# Redesigning a nanobody against a CBS domain protein

The target is a CBS domain protein from Gammaproteobacteria.

Target sequence: MQTAADIMTKNLVTLPLTASLKDAHAITRDKGIRHLPIMEGEQFVGMLTQKRMMGAVINLLATYGANALERREGQTPVRELVEVDCATVTPDTPLLAVTDFFLKHRHGCLPVVDENGKLVGMLTSSDFVRLCRNLLASLA

Starting nanobody, numbered sequentially along the chain: DVQLQESGGGLVQAGGSLRLSCAASGSLSSFQNVGWWRQAPGKEREFVARIWKGGSTYLADSVKGRFTISIDSAENTLALQMNRLKPEDTAVYYCFAQPMPPYWGQGTQVTVSS

A model of the two together, with the target as the first chain:
Amino acid sequence: MQTAADIMTKNLVTLPLTASLKDAHAITRDKGIRHLPIMEGEQFVGMLTQKRMMGAVINLLATYGANALERREGQTPVRELVEVDCATVTPDTPLLAVTDFFLKHRHGCLPVVDENGKLVGMLTSSDFVRLCRNLLASLA
Amino acid sequence: DVQLQESGGGLVQAGGSLRLSCAASGSLSSFQNVGWWRQAPGKEREFVARIWKGGSTYLADSVKGRFTISIDSAENTLALQMNRLKPEDTAVYYCFAQPMPPYWGQGTQVTVSS
Repeated sequence: MQTAADIMTKNLVTLPLTASLKDAHAITRDKGIRHLPIMEGEQFVGMLTQKRMMGAVINLLATYGANALERREGQTPVRELVEVDCATVTPDTPLLAVTDFFLKHRHGCLPVVDENGKLVGMLTSSDFVRLCRNLLASLA
Repeated sequence: DVQLQESGGGLVQAGGSLRLSCAASGSLSSFQNVGWWRQAPGKEREFVARIWKGGSTYLADSVKGRFTISIDSAENTLALQMNRLKPEDTAVYYCFAQPMPPYWGQGTQVTVSS
């Protein structure tokens, strides 16, 4: 039986709670990442979504204007924006359960967190496409 | 089908203490994490605290130093010890347990009078 650990992405881009919205915005712009895990030390705290991040950026732009945007982004800690209530899975979660979740919900990703709250991986739709590609190749 | 039931809410004067409990129909130690959220009248639900299966805890900044989260394995209950309560702590407190998707309790009212 295959589990989250078998296909999860392990090379993760994360940010600490003390990072700024400027840092997060730069990462999403430069790397195309839609969801950022937010950490306190090794402890997983929650997710900062692109939607939440862009909403904050738009609000700052509307309030202070474009000339102040970069400075105000630098003054906004991600702690104020992190979503602590995000869904998570364990490394041992069966992949069938993960697929059921993705089919039922419009999520971009699922953090994989161990029993101590340490982030050990991430699951996205791309991981399943890669699994599917590998399975199809093995049938050829 | 996990059912969660909170208890221990009530009316308390500012500066006082309350201990909330959450009982689960299944073993609490089988969940990835368990914790507490609260919702004040007219406000969105707000995170309070969680404890991971391995014992690591995370508390919201607004309650750090005043609240303690713990699991009583013998009683199979999740507890929230709330000390030095403030009127701002007035809310319905909900316990939650994750797996995916999370299970929620029905809530217990905590009212802190000045």

All structures here are predicted, and the binding outcomes are computed from them rather than measured.

## Round 1: What do R50→N and G54→A do to the starting nanobody?

Prediction: The modelled interaction gets much weaker.

In the starting design, CDR2 residue R50 hydrogen-bonds to the target backbone at F44, V45 and V84, while G54 makes a backbone-to-backbone hydrogen bond with target E115. The variant has no reliable binding pose. Asparagine may be too short to replace arginine, but the two changes cannot be judged separately. Both are dropped.

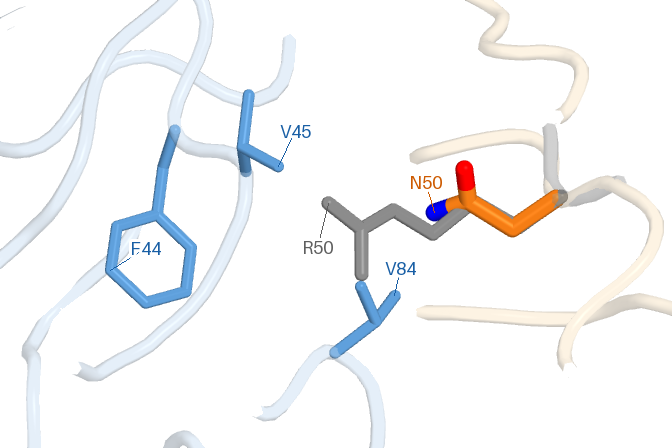
R50→N laid onto the earlier pose near target F44, V45 and V84, with the old side chain gray, the new one orange and target residues blue. These views use one predicted model apiece and draw its polar contacts as dashes; the text follows the consensus of the predictions, so the two can differ.

## Round 2: How does pairing S56→T with P102→R play out?

Prediction: The pair outperforms the starting design in silico.

In CDR2, T56 keeps serine's hydrogen bond to the backbone of target N116 and, with its extra methyl group, also rests against target Q43. In CDR3, P102 had no consistent contact, whereas R102 forms a salt bridge with target D85 and touches A87. Nanobody M100 loses its contact with target L110.

Either new side chain could account for the gain. Both are carried forward into the working design.

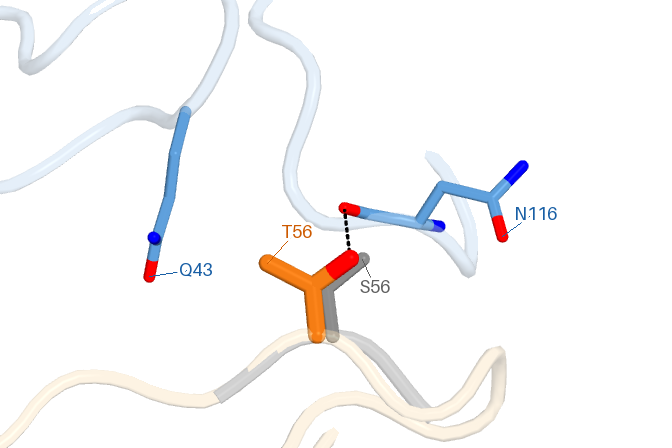
S56→T beside target Q43 and N116.

## Round 3: What happens with R50→Y and Q98→S?

Prediction: This variant is expected to be a far weaker binder than the working design.

Nanobody R50 was bonded to the backbone of target F44 and V45, and Q98 in CDR3 only grazed target C86, A87 and T88. With both replaced, the complex has no dependable arrangement. Losing arginine's hydrogen bond donors is a plausible cause, though the shorter side chain at 98 may contribute. Neither change stays.

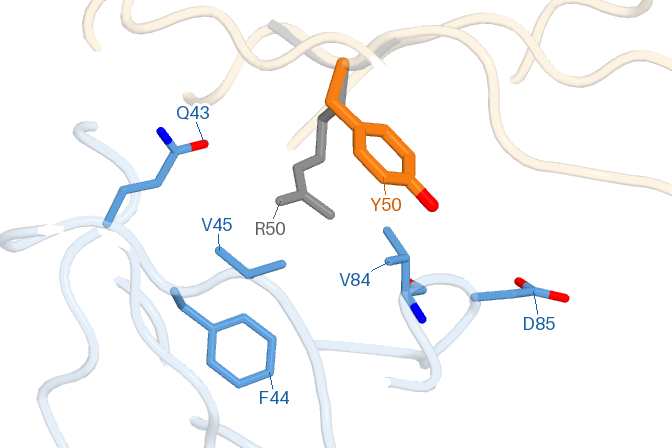
R50→Y overlaid on the earlier pose, with target Q43, F44, V45, V84 and D85.

## Round 4: What is the effect of G54→Y in CDR2?

Prediction: The modelled interaction gets stronger.

Y54 retains glycine's backbone hydrogen bond with target E115 and adds a ring that lies against E115 and N116. Elsewhere, nanobody K53 gains a salt bridge to E115 and M100 gains a backbone hydrogen bond with target T88, while framework W37 loses contact with target D85.

The ring probably helps by covering a stretch of target loop that glycine left bare. Y54 joins T56 and R102 in the working design.

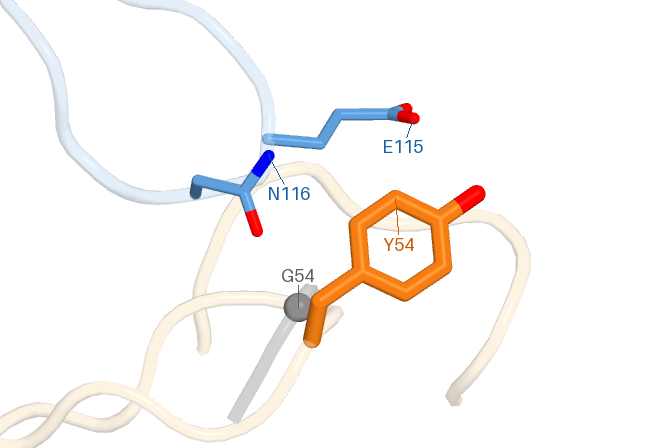
G54→Y next to target E115 and N116.

## Round 5: How does Q32→I in CDR1 fare?

Prediction: It underperforms the working design in silico by a wide margin.

Nanobody Q32 hydrogen-bonds to target T88 and to the backbone of V89 and V113, and it touches T90. Isoleucine sits against T90, D114 and E115, but its side chain cannot form hydrogen bonds. The backbone bonds from nanobody Y54 to E115 and from M100 to T88 also disappear.

New contacts elsewhere, including a bond from Y54's side chain to E115, do not compensate. This pocket seems to need a polar partner, and Q32 stays.

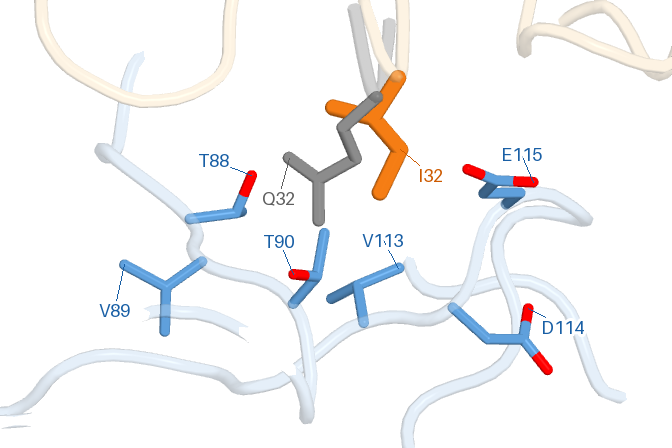
Q32→I among target T88, V89, T90, V113, D114 and E115.

## Round 6: What comes of Y54→H together with Y58→I?

Prediction: The modelled effect is strongly negative.

Both tyrosines belong to CDR2. Y54 lay along target E115 and N116, and Y58 covered the hydrophobic patch of target L17, V45 and V84. The variant cannot be placed on the target with any certainty. The smaller side chains may cover these surfaces less well, but their separate costs are unknown. Both tyrosines remain.

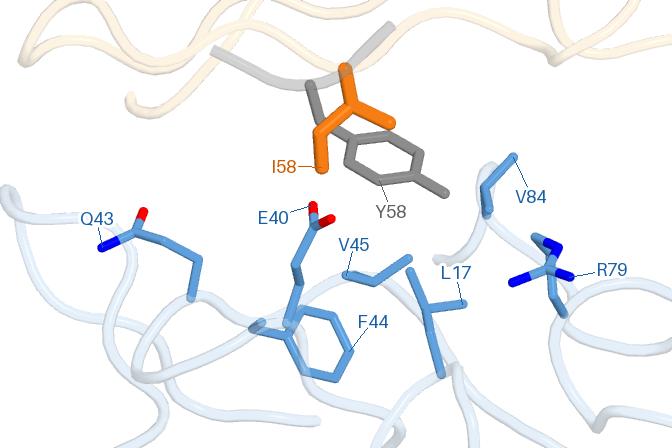
Y58→I with target L17, E40, Q43, F44, V45, R79 and V84.

## Round 7: Where do W52→Y and Y58→F take the design?

Prediction: The pair is expected to bind more weakly than the working design.

In CDR2, Y52 keeps tryptophan's contacts with target V113, N116 and G117 and adds E115, but it lacks the hydrogen bond to Q43. F58 still covers target V45 and V84, trading L17 for Q43. Nanobody M100 also loses its backbone bond with T88.

The rings stay at the interface, so the lost hydrogen bonds may be what matters. Neither change is adopted.

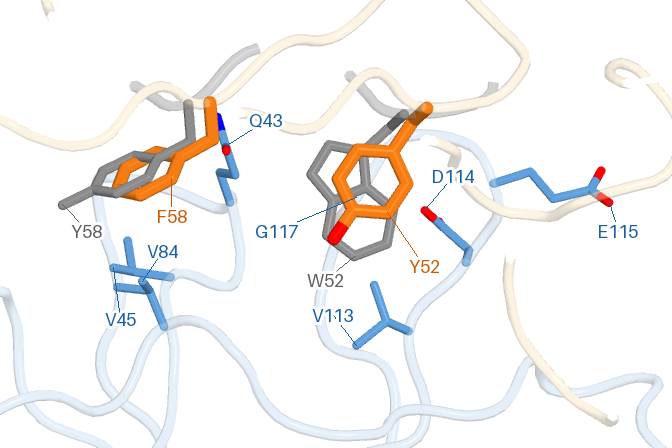
W52→Y and Y58→F with target Q43, V45, V84, V113, D114, E115 and G117.

## Round 8: What follows from T57→I and R102→I?

Prediction: The modelled interaction weakens sharply.

The backbone of CDR2 residue T57 was hydrogen-bonded to target Q43, and R102 was paired with target D85. No trustworthy pose emerges for the variant. Isoleucine could in principle keep a backbone bond but cannot form a salt bridge, which casts suspicion on position 102 without proving it. The working design is unchanged.

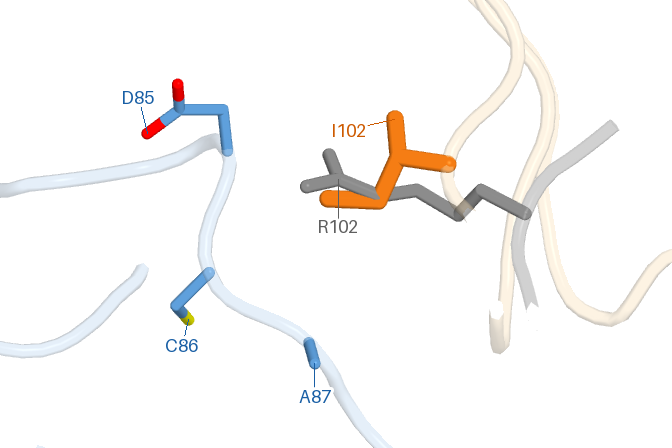
R102→I near target D85, C86 and A87.

## Round 9: What does W52→Y do on its own?

Prediction: It underperforms the working design in silico.

Y52 again touches target V113, E115, N116 and G117 without bonding to Q43. The backbone bonds from nanobody Y54 to E115 and from M100 to T88 are lost, while R50 gains a bond to the backbone of target V84 and Y58 reaches Q43.

This change is therefore unfavorable even without Y58→F. Tryptophan probably suits the site because it combines a broad ring with an NH placed to reach Q43. W52 stays.

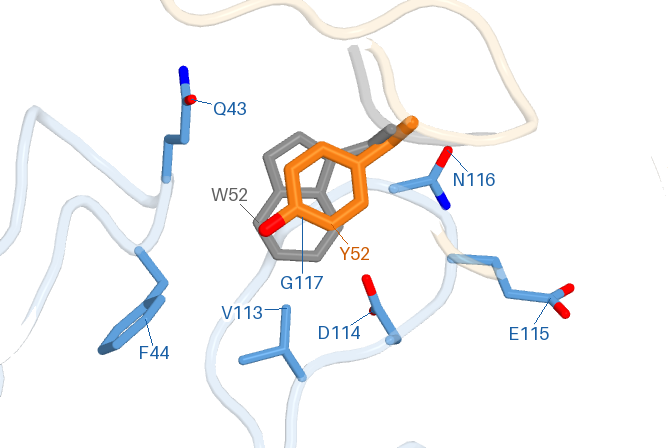
W52→Y with target Q43, F44, V113, D114, E115, N116 and G117.

## Round 10: How do Y58→A and R102→Y work in combination?

Prediction: The variant is expected to be a much weaker binder.

Alanine removes the ring that covered target L17, V45 and V84, and tyrosine removes the positive charge facing target D85. The nanobody no longer settles into a well-defined position. Either loss could be responsible, and both changes are discarded.

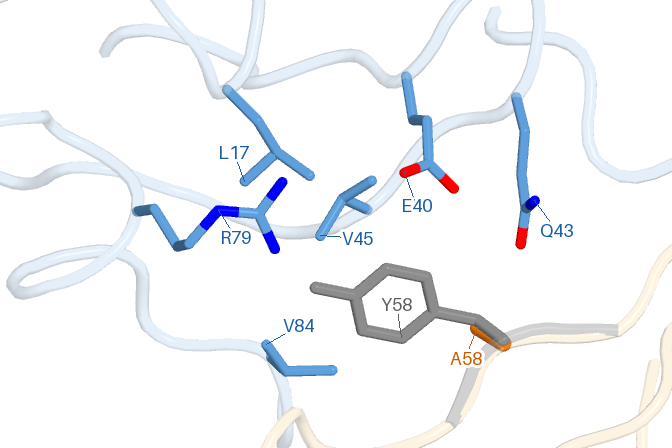
Y58→A superimposed on the earlier pose, with target L17, E40, Q43, V45, R79 and V84.

## Round 11: What is the result of Y54→N?

Prediction: The computed effect on binding is negative.

Nanobody N54 touches target N116 but loses both the packing and the backbone bond with E115. Nearby, W52 and T57 lose their hydrogen bonds to target Q43. Even glycine made the E115 bond, so size alone cannot explain this, and asparagine may instead shift how CDR2 sits. Y54 is retained.

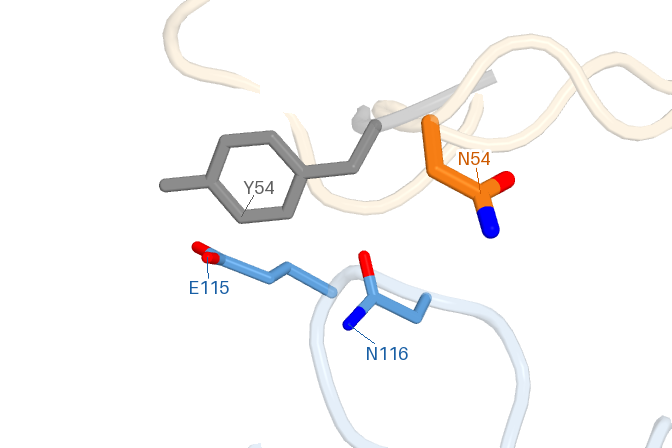
Y54→N beside target E115 and N116.

## Round 12: What happens when R50→L accompanies K53→Y?

Prediction: The pair falls far below the working design in silico.

These changes remove two positive charges from CDR2. R50 was bonded to the backbone of target F44 and V45, while K53 held target E115 through a salt bridge, packing and a backbone hydrogen bond. The variant lacks a credible pose, so the loss cannot be traced to either site. Neither change is kept.

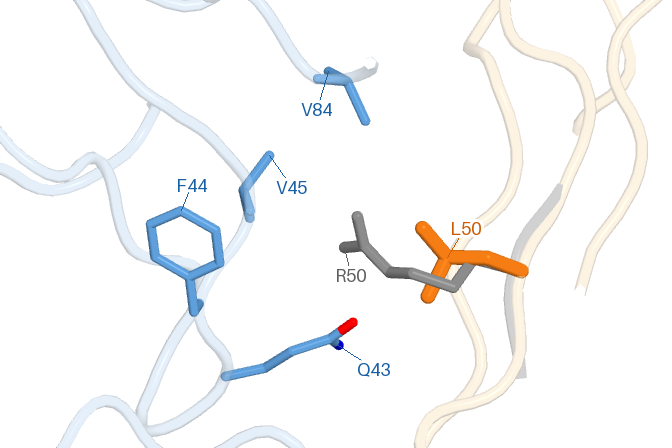
R50→L placed on the earlier pose, with target Q43, F44, V45 and V84.

## Round 13: What does R102→L do in isolation?

Prediction: The modelled interaction becomes much weaker.

Leucine cannot reproduce arginine's salt bridge with target D85, and the variant's placement becomes uncertain. The paired isoleucine and tyrosine variants behaved similarly, suggesting that a bulky, uncharged side chain suits this spot poorly. The missing bridge is probably only part of the reason, since the starting design docked with proline here. R102 stays.

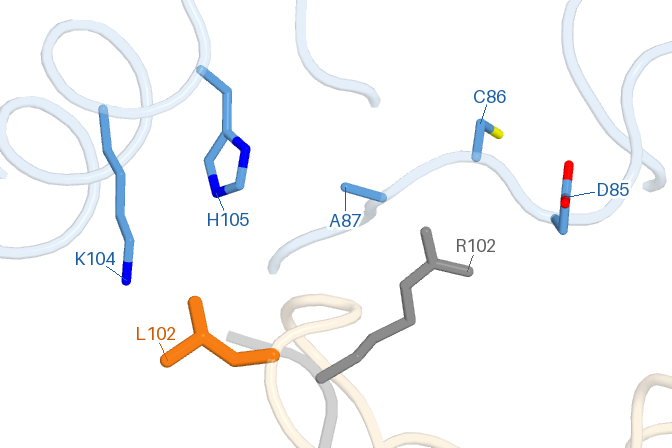
R102→L with target D85, C86, A87, K104 and H105.

## Round 14: How do R50→M and P99→I affect the interface?

Prediction: Their combined effect in the model is heavily negative.

Methionine is long and flexible, but it cannot donate R50's hydrogen bonds to the backbone of target F44 and V45. In CDR3, P99 only brushed target T88 and V89, although its rigidity may help shape the loop. No convincing pose is found, and both changes are dropped.

Every replacement of R50 has fared very poorly in silico, though always alongside another change.

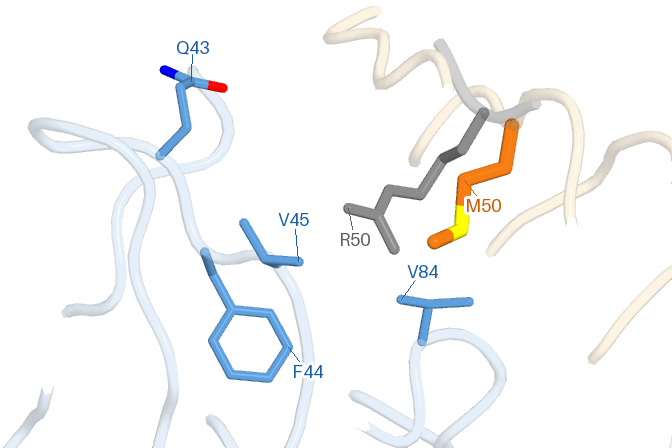
R50→M near target Q43, F44, V45 and V84.

## Round 15: What do Q32→Y and Y54→K bring?

Prediction: The variant is expected to be a weaker binder than the working design.

Nanobody Y32 hydrogen-bonds to the side chain and backbone of target T88 and lies against T88, V89 and T90, but it misses glutamine's bonds to the V89 and V113 backbone. K54 preserves tyrosine's contacts with target E115 and N116 without adding a salt bridge. Nanobody W37 regains contact with D85, while M100 loses its backbone bond with T88.

The contacts point toward position 32, though this pairing does not isolate it. Q32 and Y54 remain.

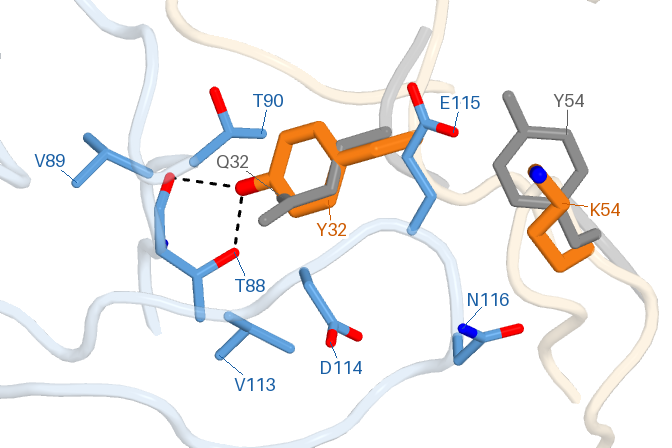
Q32→Y and Y54→K with target T88, V89, T90, V113, D114, E115 and N116.

## Round 16: How does K53→Y fare by itself?

Prediction: The modelled interaction gets far weaker.

Tyrosine removes the salt bridge between nanobody K53 and target E115, and the complex has no reliable pose. Earlier designs docked without that bridge, so the ring may also fit badly where a slender lysine lay against E115. K53 stays.

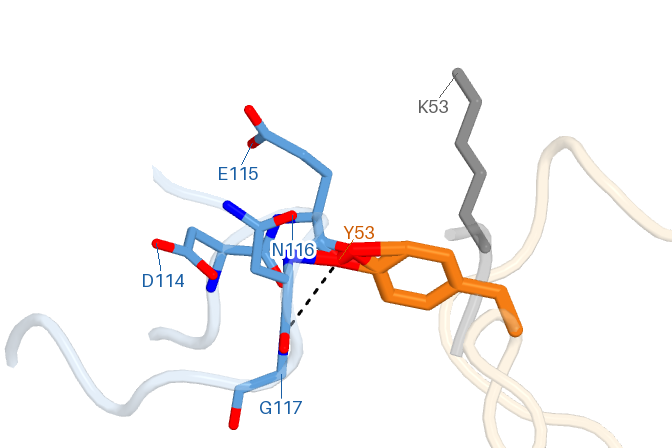
K53→Y beside target D114, E115, N116 and G117.

## What this target wants from a binder

The best design is the one from round 4, carrying S56→T, P102→R and G54→Y. It far outperforms the starting nanobody in silico, and its interface is predicted with confidence.

Final sequence: DVQLQESGGGLVQAGGSLRLSCAASGSLSSFQNVGWWRQAPGKEREFVARIWKYGTTYLADSVKGRFTISIDSAENTLALQMNRLKPEDTAVYYCFAQPMPRYWGQGTQVTVSS

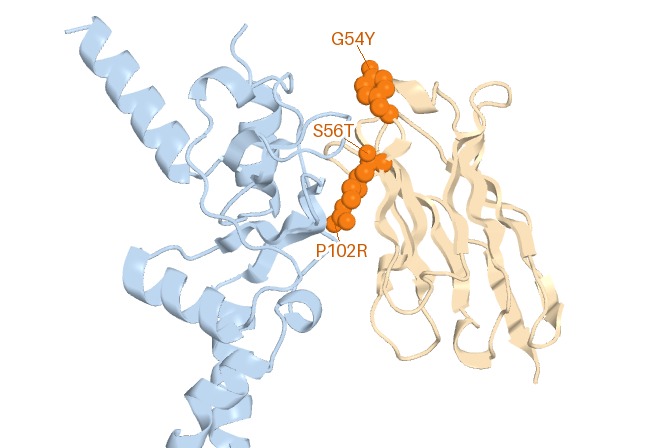
The whole final complex, with the target pale blue, the nanobody pale orange and the side chains that differ from the start as orange spheres.

The predictions favor positive side chains facing the target's acidic loop residues, with K53 at E115 and R102 at D85. They also favor glutamine at 32, bonding to target T88, V89 and V113, tryptophan at 52, spanning Q43 and the V113 to G117 stretch, and tyrosine at 54, covering E115 and N116. Single changes support each of these choices.

Paired changes give less direct support for R50 as a hydrogen bond donor to the target's F44 and V45 backbone, T56 against Q43, and Y58 over L17, V45 and V84. Nanobody Q98 and M100 hold the target around T88, and framework F47, R45 and D61 meet target V84, D85 and R79, respectively, but none of these was tested alone.

The changes to avoid, according to the predictions, are those that trade a well-placed charge or hydrogen bond for hydrophobic bulk, or that shrink the aromatic side chains of CDR2.